# A minibinder for an SCP2 sterol-binding domain

The target is an SCP2 sterol-binding domain-containing protein from Gammaproteobacteria, and the sequence used may be just one domain of it.

Target sequence: MDFRAFLERRFQAAVAPDVDLTITLVAGGRRLTTFAVENGALRFDPPNEADVTFSFDTVERAVAVLGGTESPMDAFMAGAFRADGHLPLAFVLLGLFGSGDVTPPP

The site is largely helical and nonpolar. It includes target P72, M73, F76 and M77, the stretch from L87 to G100, and a patch around V15 and P17. A 70-residue minibinder meets it mainly through helices 1 and 2.

Starting binder: SMLEIFELILAAYRSGKMSEEEFIESMRYFFKLLPGKGKEAKEKVFKRIVEVAPDLPPPLQEFLLRELRQ

Structure prediction before any mutation:
């Protein structure tokens, strides 16, 4: 799975003008990627440490939640993912990857 | 959906993972993103906020209702 391409395809730069945050994604206890949201753009493998770590039980879960095919609230309540670090911005950043827009309206 | 992001923030607050202050900070970022997501997303979220606000502590209730009026 080309996870960087997946994130770039999902990223909604137009709605994140003043966000500066570095995120590490983990699944199955292994780091998938680290990226920064900076000036409305993604930057992979930044030199700074992550402000937030999202930990998913599986890669498939990470794809589903970030891609919006699975409810992030349901996954969170089931214990399928957690967020550690700067929580106030962390959950909002899920909206930057279409986690509110991927499910087509009827 | 942005509705489901709101539900996540709310669940984190109710489960004790976020303080009142952290909830307010998160919702301020959330409201900055919301206009870019379109009218339907905004309407769904606003309806849900109105539904849950009475169950929240007064400072959070006042904060959310003030944001809805803007």
């Amino acid at each position: 799975m080309d996870f960087r391409a997946f994130l770039e395809r999902r990223f909604q730069a137009a709605v994140a003008p003043d966000v500066d945050l570095t995120i590490t994604l983990v699944a199955g206890g292994r780091r998938l990627t680290t990226f920064a949201v900076e000036n409305g753009a993604l930057r992979f493998d930044p030199p700074n440490e992550a402000d937030v770590t999202f930990s998913f039980d599986t890669v498939e879960r990470a794809v589903a939640v970030l891609g919006g095919t699975e409810s992030p609230m349901d996954a969170f309540m089931a214990g399928a993912f957690r967020a550690d670090g700067h929580l106030p911005l962390a959950f909002v950043l899920l909206g930057l990857f279409g986690s509110g827009d991927v499910t087509p309206p009827p | 959906s942005m509705l489901e992001i709101f539900e996540l923030i709310l669940a984190a607050y109710r489960s004790g993972k976020m303080s009142e202050e952290e909830f307010i900070e998160s919702m301020r970022y959330f409201f900055k993103l919301l206009p870019g997501k379109g009218k339907e997303a905004k309407e769904k979220v606003f309806k849900r906020i109105v539904e849950v606000a009475p169950d929240l502590p007064p400072p959070l209730q006042e904060f959310l209702l003030r944001e809805l009026r803007q």

All structures and outcomes here are computed, and none has been measured. Each mutant is compared with the parent, meaning the best design so far. Residues belong to the binder unless marked as the target's.

## Contacts with target P88, F91 and P72

Binding is first examined for M18->Y with S26->Y, and the prediction is a large loss relative to the parent. Loop residue M18 lies against target P88 and F91, while S26 in helix 2 hydrogen-bonds to the backbone of target P88. The mutant has no reliable pose. Two bulky rings may crowd this spot, but their effects cannot be separated.

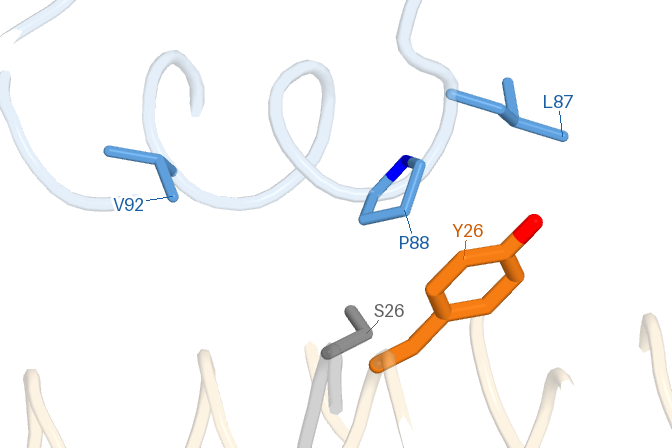
S26->Y beside target L87, P88 and V92, with the old side chain gray, the new one orange and target residues blue. Here and below, any dashes link polar atoms that lie close in one sampled model; only those that persist from model to model count as bonds in the text.

With I9->V, the binder's predicted hold on the target loosens. I9 in helix 1 rests on target F91, and the valine mutant cannot be placed with confidence. Valine is only one carbon smaller, which suggests that the reach of isoleucine matters here.

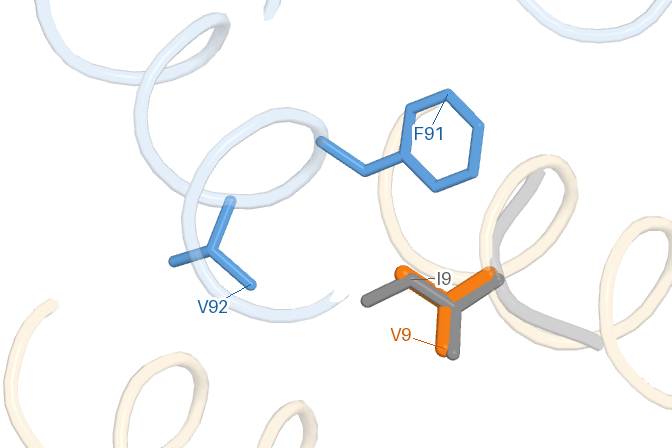
I9->V with target F91 and V92.

E4->W likely makes a poorer binder than the parent. E4 in helix 1 lies against target S71 and P72, and the mutant's pose is uncertain. A large, rigid ring may fit here less easily than flexible glutamate.

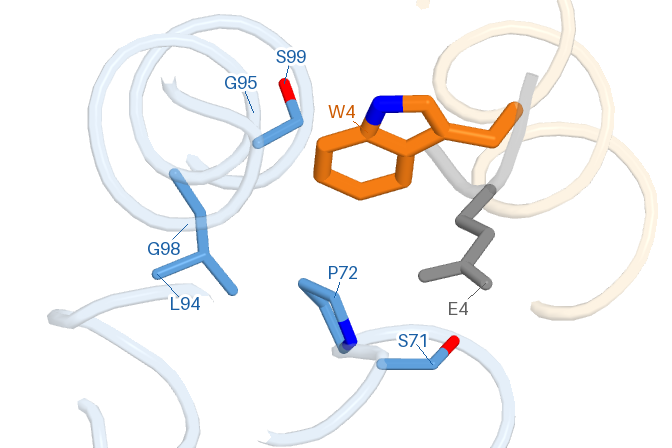
E4->W near target S71, P72 and S99.

## Along helix 2 and the start of helix 1

For L33->V, the computed result is a gain over the parent. L33 in helix 2 touches target V15 and L96. Valine keeps both and adds target P17 and V92, while I5 picks up target G95. The shorter side chain may let the helix settle closer. This mutant becomes the parent.

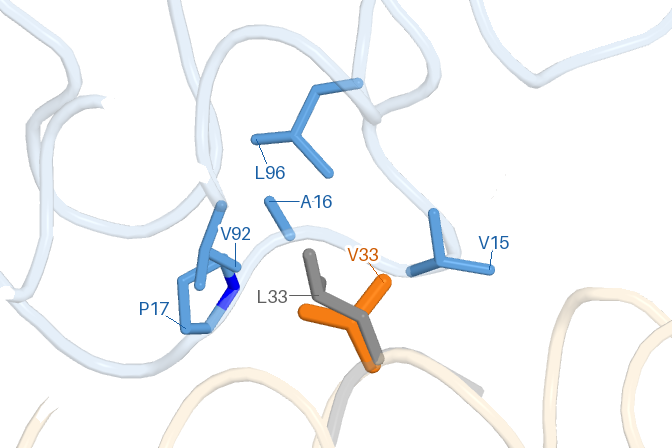
L33->V among target V15, P17, V92 and L96.

With S26->E and F30->R, the modelled hold loosens sharply. In the parent, S26 bonds to the target P88 backbone and its helix 2 neighbor F30 only grazes target V92. No dependable pose emerges. Glutamate cannot normally donate a hydrogen bond as serine does, and either new charge could be costly against a nonpolar surface.

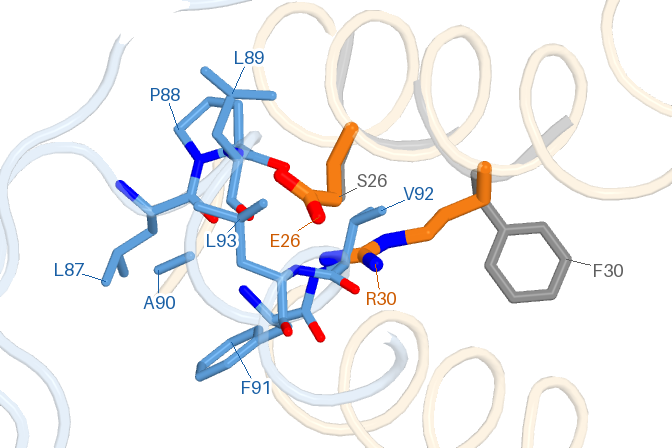
S26->E and F30->R laid onto the parent's pose, near target P88, L89 and V92.

S1->A with I5->Y likely gives a far poorer binder. The terminal S1 brushes target S99, and I5 in helix 1 sits against target L94 and G95. The mutant's placement is unresolved. Glycine lets a partner approach closely, so tyrosine may lack room, though the change at S1 could contribute.

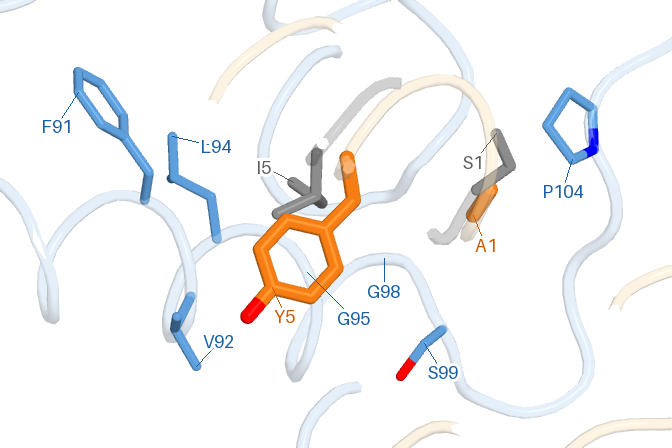
I5->Y and S1->A near target L94, G95 and S99.

## The flanks near target F76 and V15

The mutant carrying A11->Y and K37->F shows a predicted gain. In helix 1, A11 reaches only target M73, whereas tyrosine also covers target F76 and M77. In helix 2, K37 hydrogen-bonds to target Q12 and the G95 backbone, and phenylalanine instead lies against target Q12, V15 and G100. M2 also gains target G100, while L8 loses target F81 and V33 loses target V15.

Both rings plausibly bury more nonpolar surface, but neither can be credited alone. Both pass into the new parent.

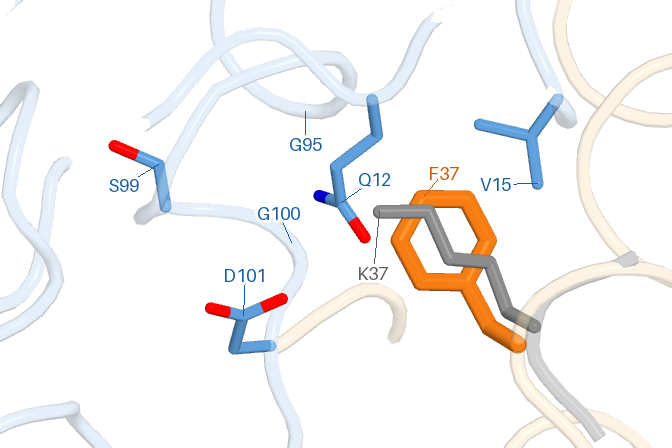
K37->F beside target Q12, V15 and G100.

With S26->I and F37->M, the predicted hold is much weaker. Isoleucine removes the hydroxyl that bonds to target P88, and methionine replaces the flat ring against target Q12, V15 and G100 with a flexible chain. The pose is too uncertain to show which matters more.

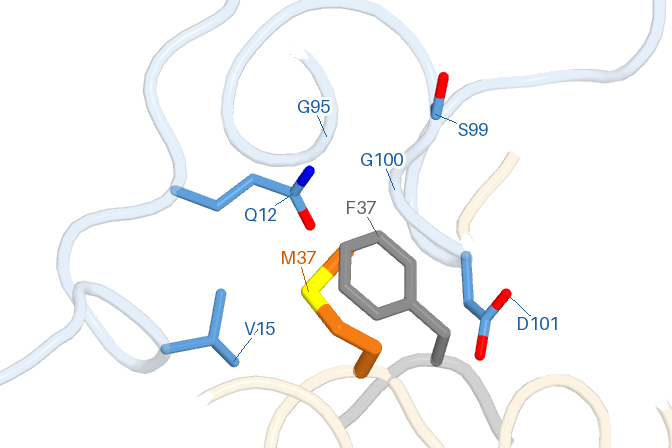
F37->M near target Q12, V15 and G100.

I5->Y with E7->Y is likely far poorer than the parent. Y5 keeps target G95 but trades target L94 for F91, and Y7 only skims target M73, on which E7 rested in helix 1. M2, E4 and M18 lose target G100, P72 and L87, respectively. These scattered losses suggest that the added bulk shifts the helix.

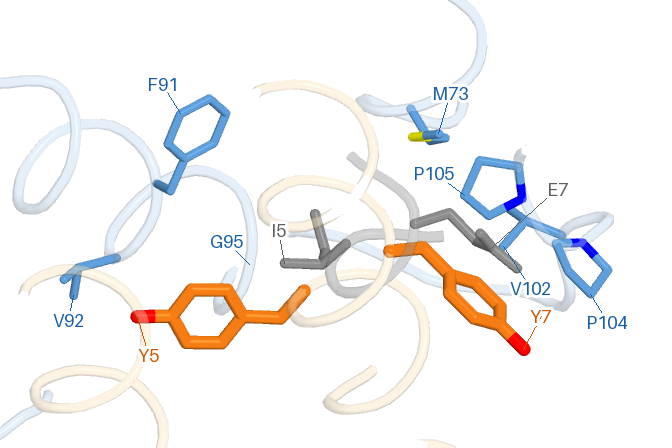
I5->Y and E7->Y with target M73, F91 and G95.

For K17->I with V33->L, the computed result is a large loss. Loop position 17 touches target F76 with either side chain. L33 adds target A16 and V92 to valine's P17 and L96, but S1 loses its backbone hydrogen bond to target S99, M2 loses target G100, and I9 loses target F91. Leucine may gain local contact at the expense of helix 1's fit.

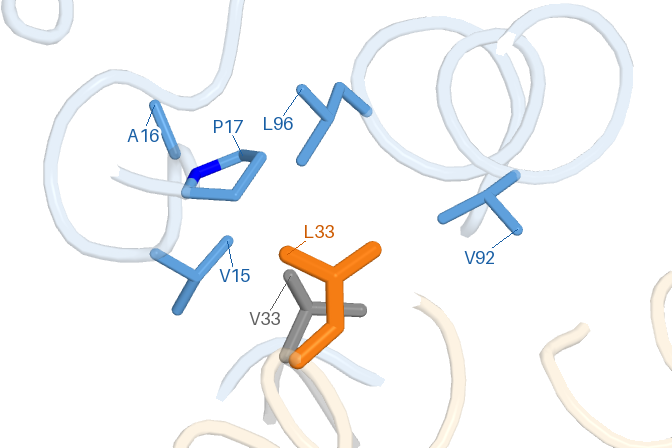
V33->L among target A16, P17, V92 and L96.

With K17->I and L60->V, the modelled hold tightens. I17 touches target F76 as lysine did, and position 60 in helix 4 has no lasting target contact before or after. The contacts do not explain the gain, although isoleucine is a reasonable partner for an aromatic ring. Both changes enter the parent. Since K17->I is tolerated here, V33->L is the likelier cause of the previous loss.

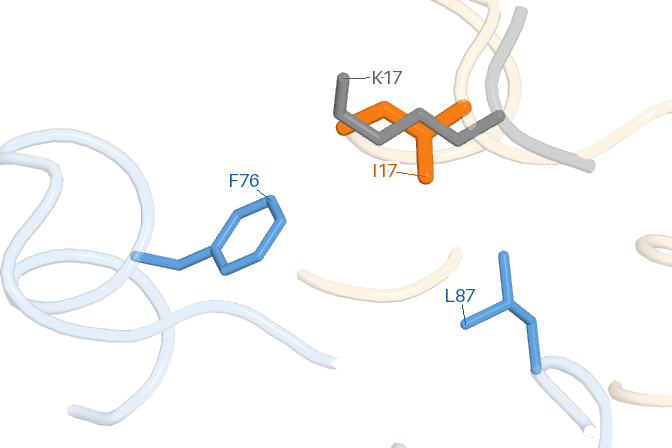
K17->I beside target F76 and L87.

## The loop after helix 2 and the central helices

G38->S with Q70->N likely makes a poorer binder. Neither original residue holds a steady target contact, and the terminal N70 gains none. In the loop, S38 hydrogen-bonds to the backbone of target D101, and G36 to that of target T103. I5 gains target P72 and V33 gains target V92, but M2 and E4 lose target G100 and P72. Exposed hydrogen bonds compete with water and may not repay the lost packing.

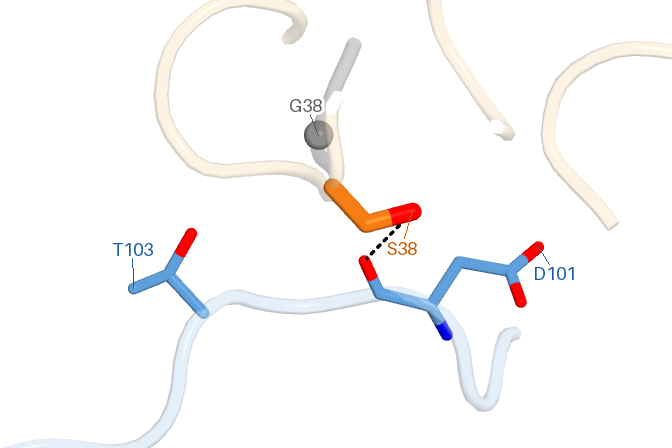
G38->S with target D101 and T103.

For E4->V with S26->E, the prediction is a large loss. Valine shortens the side chain lying against target S71 and P72, and glutamate displaces the serine bonded to target P88. No trustworthy pose results. S26 has now been replaced in several much poorer mutants, though never alone.

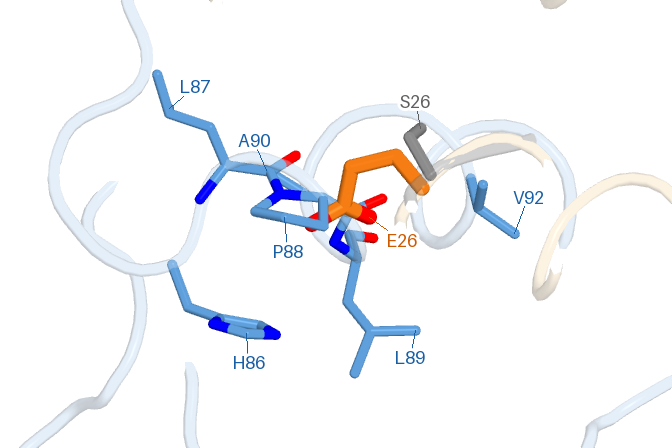
S26->E laid onto the parent's pose, near target L87, P88 and L89.

With E4->K and E25->K, the computed hold loosens greatly. E4 touches target S71 and P72, and E25 in helix 2 touches target P88. The mutant has no reliable placement. Neither glutamate forms a salt bridge with the target, so the contacts offer no clear explanation, although reversing both charges could disturb the binder's own helices.

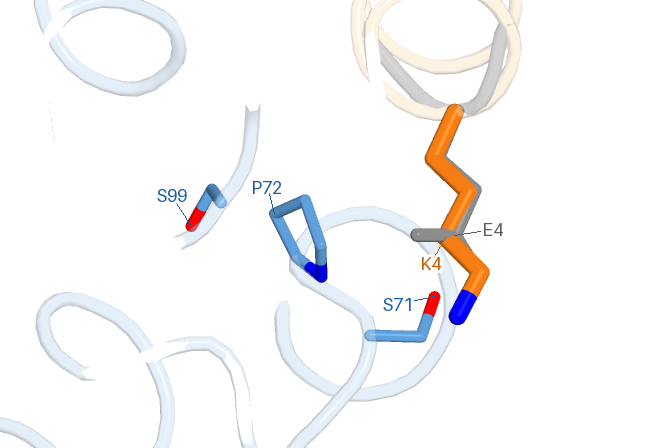
E4->K laid onto the parent's pose, near target S71, P72 and S99.

V33->Y is likely a far poorer binder than the parent. V33 now touches target P17, and the tyrosine mutant cannot be positioned confidently. Together with the leucine comparisons, this suggests that the space suits a small nonpolar side chain.

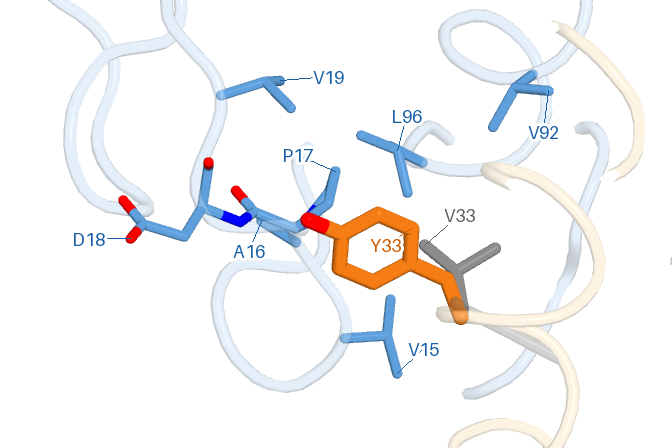
V33->Y laid onto the parent's pose, among target V15, P17, V92 and L96.

The modelled result for I9->R with E25->L is a large loss. I9 rests on target F91 and E25 on target P88, and the mutant's pose is undetermined. Arginine would bring a charge into nonpolar packing, where even valine fares worse than isoleucine, but E25->L may share the responsibility.

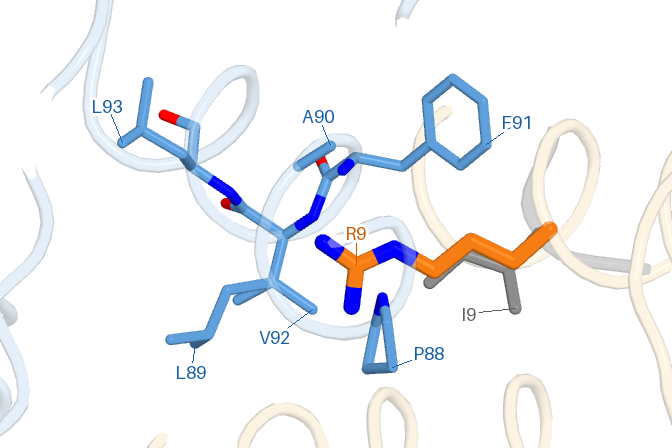
I9->R laid onto the parent's pose, near target P88, F91 and V92.

## Binder contacts around target G95 to D101

With M2->W and I5->V, the predicted hold loosens. M2 in helix 1 touches target G95 and G100. Tryptophan covers target G95, L96, S99 and D101, hydrogen-bonding to the last two. V5, however, gives up I5's packing on target L94 and only grazes target F91, V92 and G95. V33 gains target V92, but A12 loses target F91 and F37 loses target V15 and G100. The new contacts apparently fail to offset those lost.

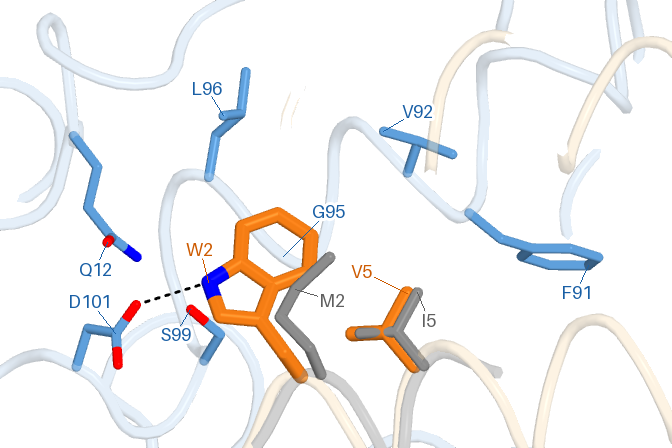
M2->W and I5->V near target F91, G95, S99 and D101.

G38->S with P54->G likely gives a poorer binder. S38 again forms a backbone hydrogen bond to target D101 that glycine lacked, while position 54 in helix 3 remains without steady target contact. V33 gains target V92, but M2 and F37 lose target G100, and A12 loses target F91. Both S38 mutants separate M2 from target G100, hinting that this bond comes at a cost to nearby packing.

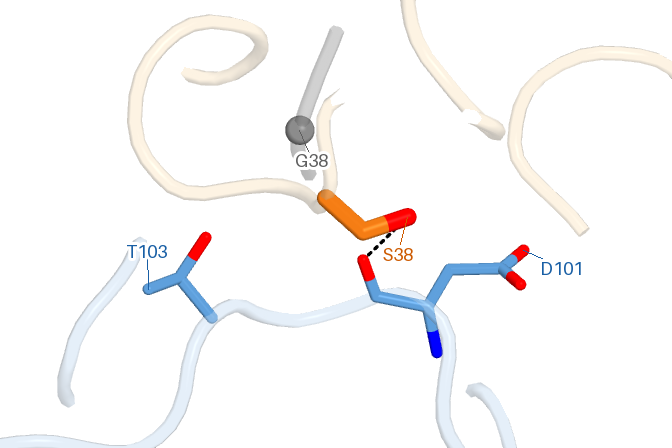
G38->S beside target D101 and T103.

## What the target wants from a binder

The best design carries A11->Y, K17->I, L33->V, K37->F and L60->V. It is predicted to bind far better than the starting design, with a confidently modelled interface.

Final binder: SMLEIFELILYAYRSGIMSEEEFIESMRYFFKVLPGFGKEAKEKVFKRIVEVAPDLPPPVQEFLLRELRQ

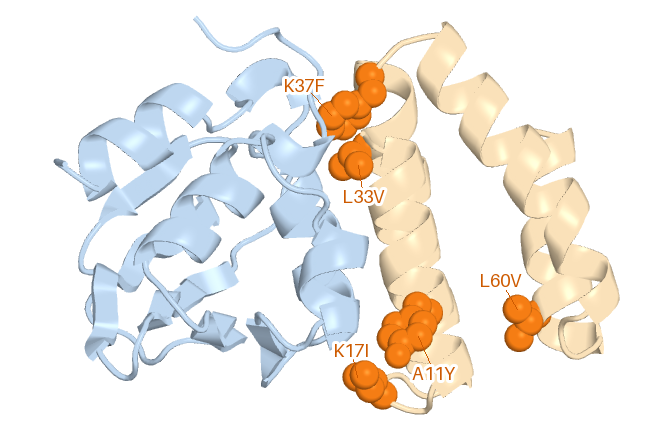
The final complex, with the target pale blue, the binder pale orange and side chains that differ from the start as orange spheres.

The predictions favor a closely fitted nonpolar center. L8, I9, A12 and M18 surround target F91, I5 lies on target L94 and G95, and Y29 covers target V19, L89 and V92. Isoleucine is the preferred residue tried at position 9, and probably at 5. Position 33 favors valine, facing target P17, over leucine or tyrosine.

On the flanks, the predictions favor Y11 over target M73, F76 and M77 together with F37 against target V15, G100 and V102. I17 beside target F76 is also favored, though its benefit is not separated from that of V60.

They also favor keeping the small hydrogen-bond donor S26 at the target P88 backbone, along with E4 and E25, although much of that evidence comes from paired changes. They disfavor bulky rings at positions 4, 5, 26 and 33, new charges in the nonpolar center, and extra hydrogen bonds to target D101 that come with lost packing.